# Mutating a minibinder against a nucleoside-diphosphate-sugar epimerase

The target is a nucleoside-diphosphate-sugar epimerase from Actinomycetes.

Target sequence: MIRASKVHGIGTAQAREWVFVKRILDERKTVFLAREGRDINHTTAAANTAALIEQVARIPGRRILNSADPDAPSALEICRTVAQHFGSQWQEILLADDVDPELGAHPWTAVHPVVLETSASLALGYRPVGNYAETIGAELDWLIANPAERPDDDDPFFTGLFDYASENRHLV

Starting binder sequence: MSEEEKKLIKALEKLVKALAKRKSGESSREIIDLALEVIKLAQKYAKESGEDQTMSEESPSSDGSSSVRFTITFSDDEFEFKLS

Modelled complex:
């Protein structure tokens, strides 16, 4: 059995990084992150999961294995990775824990850090194709190049994540 | 049956057939590419269906000694794979 969580890559169902890509396309000068962007919810490149499936298929036996990127970036590190990819220089507004969490909400929310152990997978000979920063760039470029593949404006997964009016009021 | 469900079933059949044909210990770019396609189609189908789903395909091994079964269980933005 292989478990995978927070899967990313071209053509996956949840393009979570759209939360930052849309801000760049909308020319926002600030980005808000609830809980100071400390949340960790372990990311998984689809290509890393595929490499693990191929490796496990060569070795008979019953196992429970985790698929995850070799790093576990925080929401802030994800934000900076996306900004760096596009050369964006937005001001980071890192909100304290007692501020309304809907201001600066993002798709990697985790009250307790979620970090998956992959040592059993590595011991079987699994080798990831890359870490988060090395694997996300293709999806970021794909979202720019393919407007029809971007999340719809009314996609319920992103509800409340683009409340620019509330952000503008906070910046006064 | 939705178009995305049909594509997923076909991709899963291809993956299981490739797994059943492989030689022990041999790395395969074909299997990696088929697995990646299954992951992407499962993600798309989960988004369209809005429900937890379980799909399984089985193929006799090429030497006829056993069978290969690949099961996926998927929901919102998470999924599990079982190979036996």
């Amino acid at each position: 059995m292989i478990r995978a969580s927070k899967v990313h890559g071209i053509g996956t169902a949840q393009a979570r990084e759209w939360v930052f890509v849309k801000r760049i396309l909308d020319e926002r000068k600030t980005v808000f992150l609830a809980r100071e962007g400390r949340d960790i919810n372990h990311t998984t490149a689809a290509a890393n999961t595929a490499a693990l499936i191929e490796q496990v298929a060569r070795i008979p036996g019953r196992r429970i294995l985790n698929s995850a990127d070799p790093d576990a970036p925080s929401a802030l590190e994800i934000c900076r990775t996306v900004a760096q990819h596009f050369g964006s220089q937005w001001q980071e507004i890192l909100l304290a824990d007692d501020v309304d969490p809907e201001l600066g909400a993002h798709p990697w929310t985790a009250v307790h850090p979620v970090v998956l152990e992959t040592s059993a997978s590595l011991a079987l000979g699994y080798r990831p194709v890359g870490n988060y920063a090395e694997t996300i760039g293709a999806e970021l470029d794909w979202l720019i190049a393919n407007p029809a593949e971007r999340p719809d404006d009314d996609d319920p997964f992103f509800t409340g994540l683009f409340d620019y009016a509330s952000e503008n009021r906070h910046l006064v | 049956m939705s178009e995305e469900e049909k594509k997923l079933i076909k991709a899963l059949e291809k993956l299981v057939k490739a797994l059943a044909k492989r030689k022990s210990g041999e790395s395969s770019r074909e299997i990696i590419d088929l697995a990646l396609e299954v992951i992407k189609l499962a993600q798309k189908y989960a988004k369209e269906s809005g429900e937890d789903q379980t799909m399984s395909e089985e193929s006799p091994s090429s030497d006829g000694s056993s069978s290969v079964r690949f099961t996926i269980t998927f929901s919102d933005d998470e999924f599990e794979f079982k190979l036996s």

All structures and outcomes here are computed predictions, and none has been checked by experiment.

## Round 1

What does Phe79Leu do in the third strand of the starting binder, the first baseline?

Result: It is expected to help and enters the baseline. Leucine keeps the backbone hydrogen bond to target Ala4 but loses the ring's contact with target Val7, while binder Gln43 loses its hydrogen bond to target Ala13. These losses do not explain the gain.

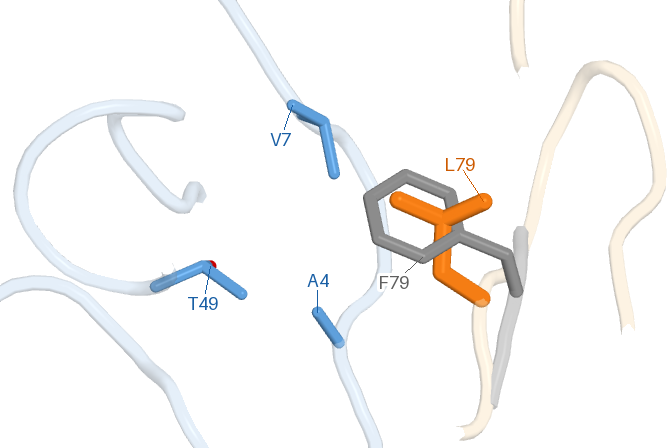
Phe79Leu with target Ala4, Val7 and Thr49, showing the old side chain in gray, the new in orange and target residues in blue. Each close-up shows one of several predicted models, with close polar atoms joined by dashes; only those that persist from model to model count as bonds in the text.

## Round 2

How does Ile31Val, in the binder's second helix, compare with the baseline?

Result: It is predicted to be tolerated, without a gain, so Ile31 stays. Both side chains rest against target Glu54, suggesting that isoleucine's extra carbon adds little.

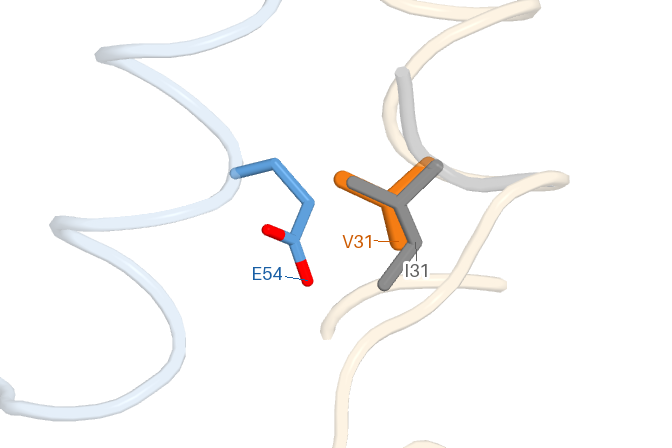
Ile31Val beside target Glu54.

## Round 3

What happens when Gln43Met in the second helix joins Glu78Thr and Leu83Ile in the third strand?

Result: The combination is computed to be highly favorable and becomes the baseline. Binder residue 43 keeps touching target Val7 and trades target Ala13 for Thr12, a patch that may suit methionine's nonpolar surface. Binder residue 78 only grazes the target in either form. Binder Ile83 retains target Ala57 but loses Val56, and binder Lys82 leaves target Met1. No single mutation can be credited.

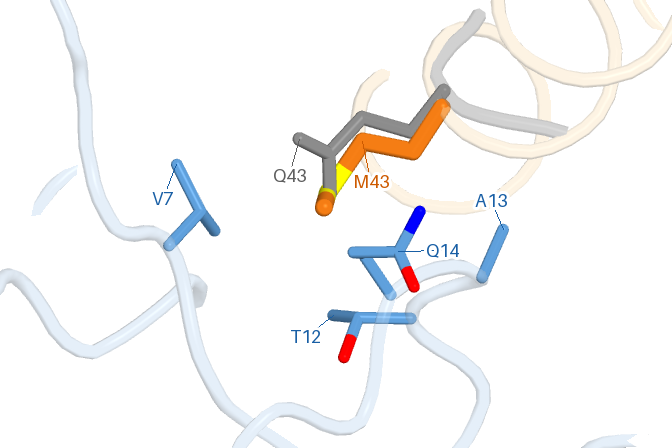
Gln43Met with target Val7, Thr12, Ala13 and Gln14.

## Round 4

What follows when Arg22Met removes a charge from a binder loop?

Result: The predicted effect is neutral, and the baseline is unchanged. Arginine makes a salt bridge and a hydrogen bond with target Glu54 but lies near the positive target Arg58. Methionine simply lies against target Glu54, Ala57 and Arg58. The lost attraction and the relieved repulsion may cancel.

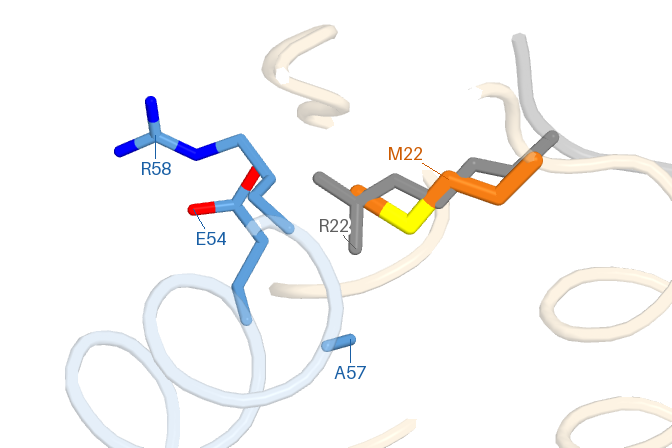
Arg22Met with target Glu54, Ala57 and Arg58.

## Round 5

How does the second helix respond to Ile32Gln, Lys40Gln and Lys44Arg?

Result: Together they are predicted to be advantageous, and all are carried forward. Binder Gln32 adds target Ala50 and Ala51 to isoleucine's contact with Glu54. Binder Gln40 preserves the hydrogen bond to the backbone of target Ile10. Binder Arg44 exchanges contact with target Ala13 for a salt bridge to Glu149. Broader packing and the new charge pair could both contribute, but their effects are not separated.

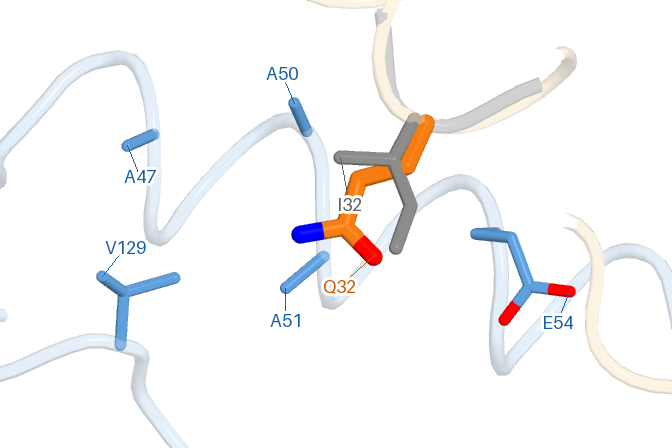
Ile32Gln with target Ala47, Ala50, Ala51, Glu54 and Val129.

## Round 6

What does Ile31Val do now that its neighbor in the binder helix is Gln32?

Result: Again it is computed to make little difference and is not adopted. Valine still reaches target Glu54, so the shorter side chain appears sufficient beside either neighbor.

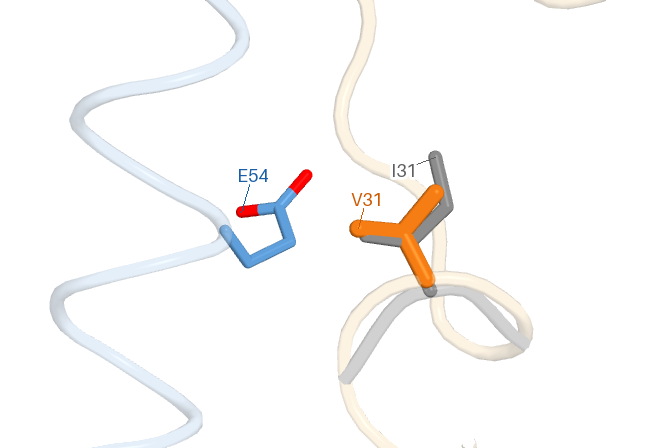
Ile31Val next to target Glu54.

## Round 7

What is the effect of Phe81Gly in the third strand?

Result: It is predicted to be severely damaging and is discarded. Binder Phe81 pairs its backbone with target Ile2 and sets its ring against target Ile2, Thr49 and Ile53. With glycine the binder shifts, residue 81 merely brushes target His106 and Thr109, and binder Leu79 loses its backbone bond to target Ala4. The ring probably anchors the strand, a job that flexible glycine, lacking a side chain, cannot do.

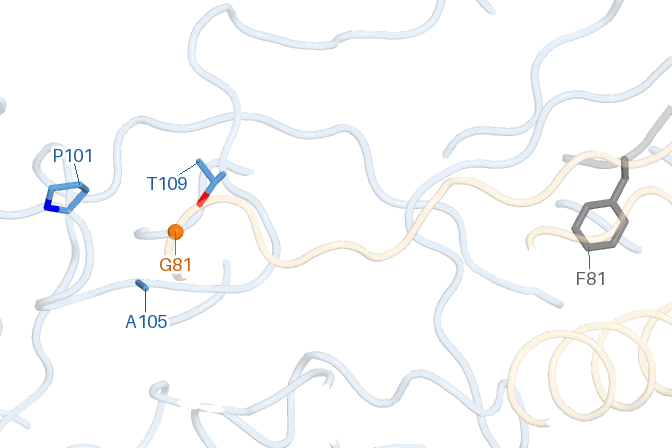
Phe81Gly, with the old binder laid onto the new pose, near target Pro101, Ala105 and Thr109.

## Round 8

How do Arg22Val in the loop, Lys47Val in the second helix and Phe81Leu in the third strand fare together?

Result: They are expected to hurt greatly, and none is kept. Binder Val22 lacks the salt bridge to target Glu54. Binder Val47 gives up both a salt bridge to target Asp155 and a hydrogen bond to the backbone of target Ala13. Binder Leu81 maintains the strand pairing but no longer reaches target Thr49. Lost charge pairs and thinner packing may share the blame.

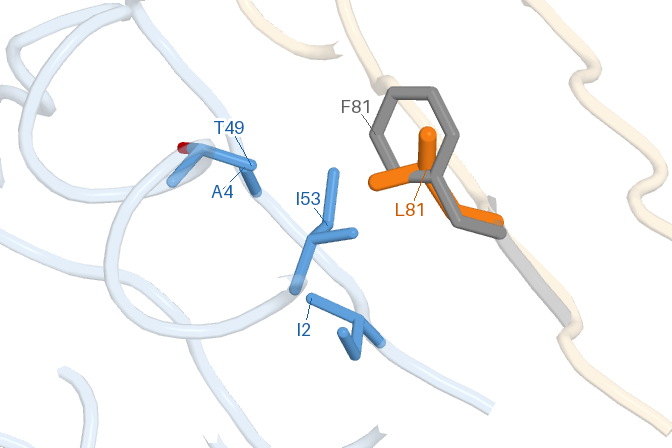
Phe81Leu with target Ile2, Ala4, Thr49 and Ile53.

## Round 9

What comes of combining Arg22Met, Gln32Ala and Phe81Val across the same three binder segments?

Result: This set is computed to be unfavorable, so the baseline stands. Binder Val81 keeps its backbone bond but packs only against target Ile53, and binder Ala32 loses target Ala50 and Ala51. Binder Met22 drops the salt bridge to target Glu54, while binder Gln40 loses its bond to target Ile10. Since Arg22Met alone is neutral in round 4, the two shortened side chains are the likelier cause.

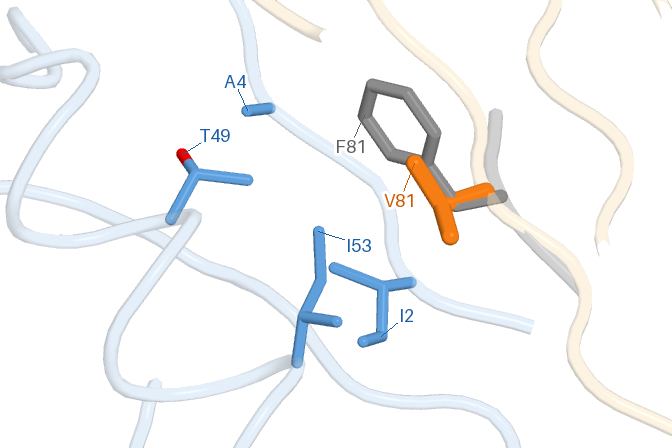
Phe81Val with target Ile2, Ala4, Thr49 and Ile53.

## Round 10

What does Ala46Tyr change in the second helix?

Result: The larger residue is predicted to be tolerated but brings no advantage, and alanine stays. Neither side chain holds a steady contact with the target, which probably explains the indifference, although binder Arg44 picks up contacts with target Gly11 and Ala13.

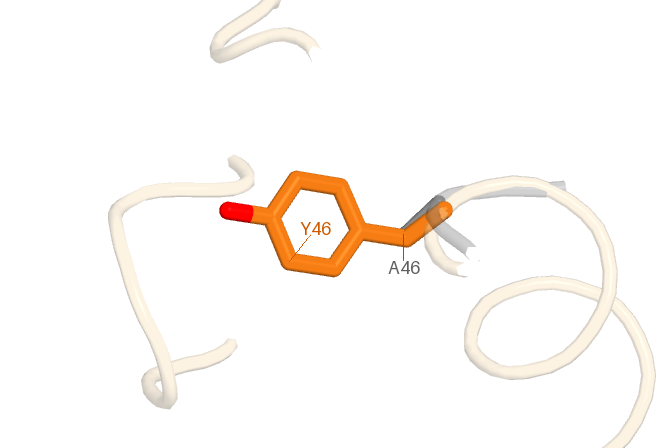
Ala46Tyr, with no target residue close enough to draw.

## Round 11

How does Leu19Tyr behave in the first helix?

Result: It is expected to hurt and is left out. Tyrosine presses against target Ala57, which leucine hardly reaches. Nearby, binder Arg22 loses its salt bridge to target Glu54 and its contact with Arg58, while the binder loop gains hydrogen bonds to the backbones of target Ala57 and Arg58. The bulky ring may disturb the loop, but these mixed changes give no clear cause.

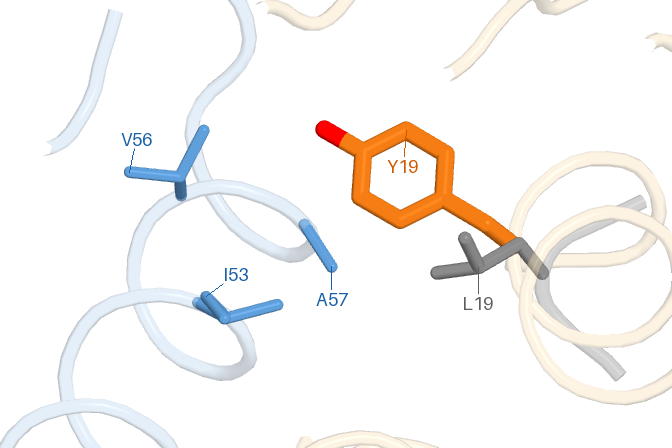
Leu19Tyr with target Ile53, Val56 and Ala57.

## Round 12

What happens with Glu26Met and Ser27Gln in the loop, Gln32Ala in the second helix and Phe81Pro in the third strand?

Result: The group is computed to be strongly unfavorable and is dropped. The variant cannot be placed reliably on the target, so its contacts are unknown. In the baseline, binder Glu26 and Ser27 lie by target Arg58, and binder Gln32 touches target Ala50, Ala51 and Glu54. Proline is a plausible culprit, lacking both the aromatic ring and the backbone NH used in strand pairing, but it is not tested alone.

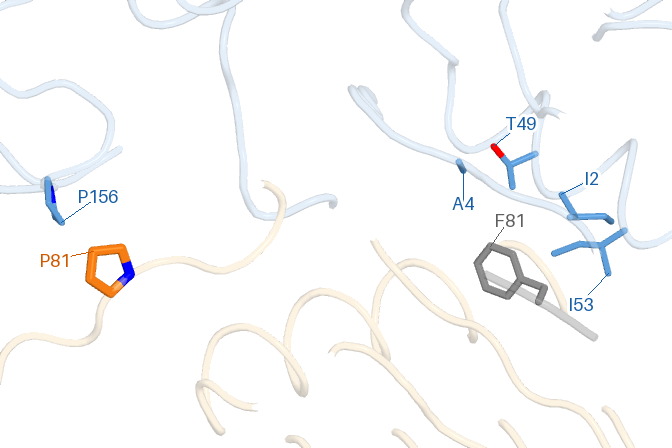
Phe81Pro, with the variant laid onto the earlier pose, beside target Ile2, Ala4, Thr49, Ile53 and Pro156.

## Round 13

What do the loop mutations Arg22Met and Ser61Arg do alongside Met43Thr in the second helix and Lys82Asp in the third strand?

Result: They are expected to help and all enter the baseline. Binder Thr43 keeps methionine's contacts with target Val7 and Thr12 and adds a hydrogen bond to the backbone of target Ala13, as suits a side chain with both a methyl and a hydroxyl. Binder Asp82 bonds to the backbone of target Met1, where lysine has no lasting contact. Binder Met22 sheds both the salt bridge to target Glu54 and the charge near Arg58, and binder residue 61 stays off the interface.

Elsewhere, binder Gly25 gains a backbone bond to target Arg58, binder Lys47 moves its hydrogen bond from target Ala13 to Gln14, and binder Phe81 stops packing against target Ile2. The added hydrogen bonds may underlie the gain, though no mutation's share is isolated.

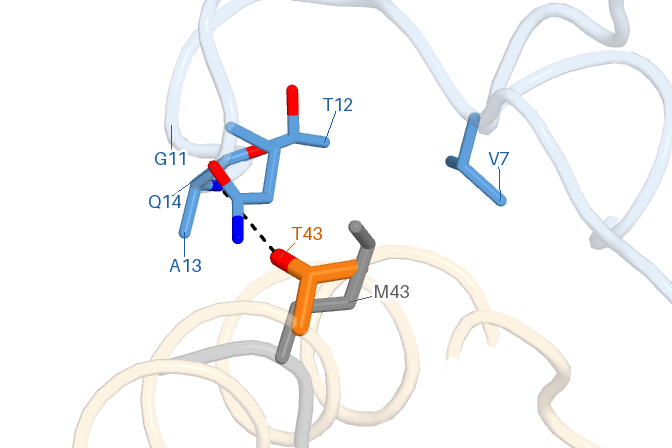
Met43Thr with target Val7, Gly11, Thr12, Ala13 and Gln14.

## Round 14

How do Ile31Val and Leu36Phe in the second helix combine with Phe81Asp in the third strand?

Result: The trio is predicted to be very damaging and is not retained. Binder Val31 still meets target Glu54, and binder Phe36 extends from target Ala46 to Ala47. Binder Asp81, however, loses the backbone bond to target Ile2 and the packing against Thr49 and Ile53, and the binder shifts. A short, charged side chain probably suits this largely nonpolar patch poorly.

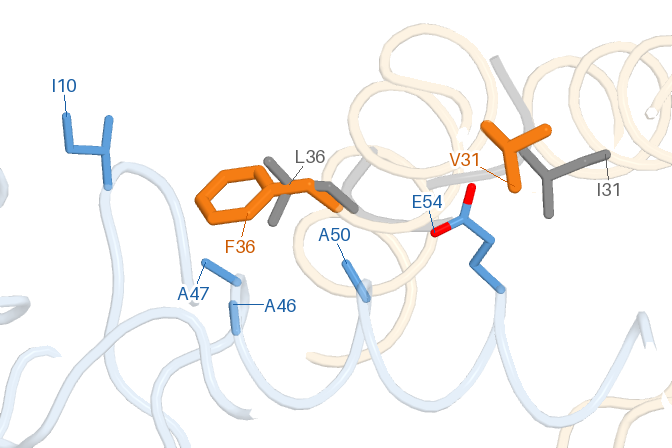
Leu36Phe and Ile31Val with target Ile10, Ala46, Ala47, Ala50 and Glu54.

## Round 15

What is the effect of Glu80Trp in the third strand?

Result: It is computed to be about neutral, and glutamate remains. Tryptophan keeps contact with target Met1 and Arg3 and reaches Ile64, but forfeits the salt bridge to Arg3. Binder Gly25 also loses its bond to target Arg58. Extra packing may offset the lost polar contacts.

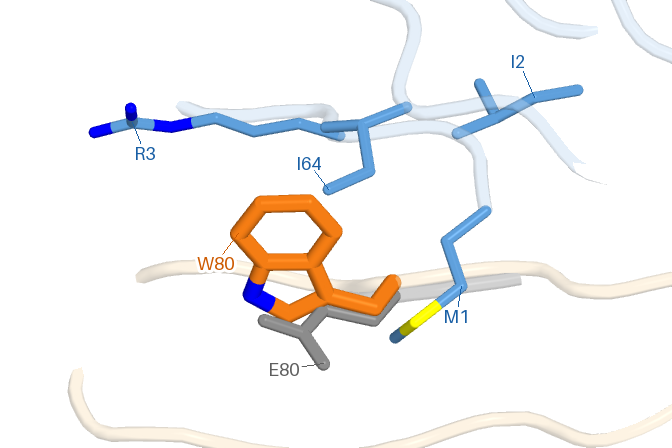
Glu80Trp with target Met1, Ile2, Arg3 and Ile64.

## What does this target want from a binder?

The best design is the baseline from round 13, which builds on rounds 1, 3 and 5. It is computed to be far more favorable than the start, and its interface is confidently predicted.

Final binder sequence: MSEEEKKLIKALEKLVKALAKMKSGESSREIQDLALEVIQLATRYAKESGEDQTMSEESPRSDGSSSVRFTITFSDDTLEFDIS

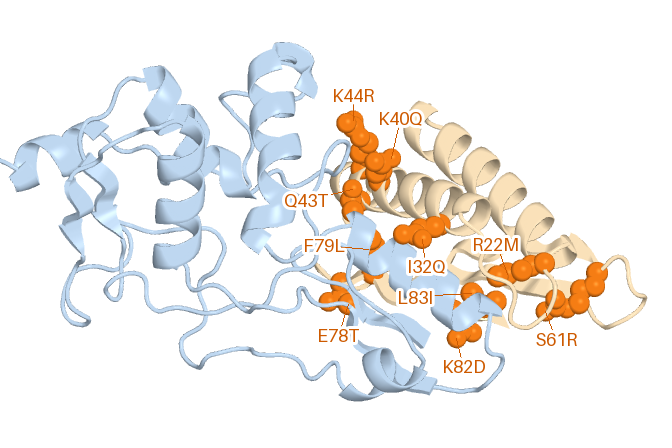
The final complex, with the target in pale blue, the binder in pale orange and side chains that differ from the start as orange spheres.

The predictions favor a binder strand that pairs with target Ile2 and Ala4, with leucine at binder position 79 and phenylalanine at 81 covering target Thr49 and Ile53. Every variant replacing Phe81 fares worse, although only glycine is tested alone.

Along the binder's second helix, the favored design sets nonpolar Ala35, Leu36 and Ile39 against the target helix from Ala46 to Ile53, with binder Gln32 extending the contact. Binder Gln40 and Thr43 offer hydrogen bonds to the target's loop backbone, and binder Arg44 and Lys47 pair with target Glu149 and Asp155. In and beside the strand, the binder's acidic Asp77, Glu80 and Asp82 meet target Lys6, Arg3 and Met1. Most of these choices rest on grouped mutations or modelled contacts alone.

Binder positions 22, 31, 46 and 80 are predicted to tolerate the single substitutions tried. The predictions argue against tyrosine at binder position 19 and, most consistently, against a smaller, charged or proline residue at 81.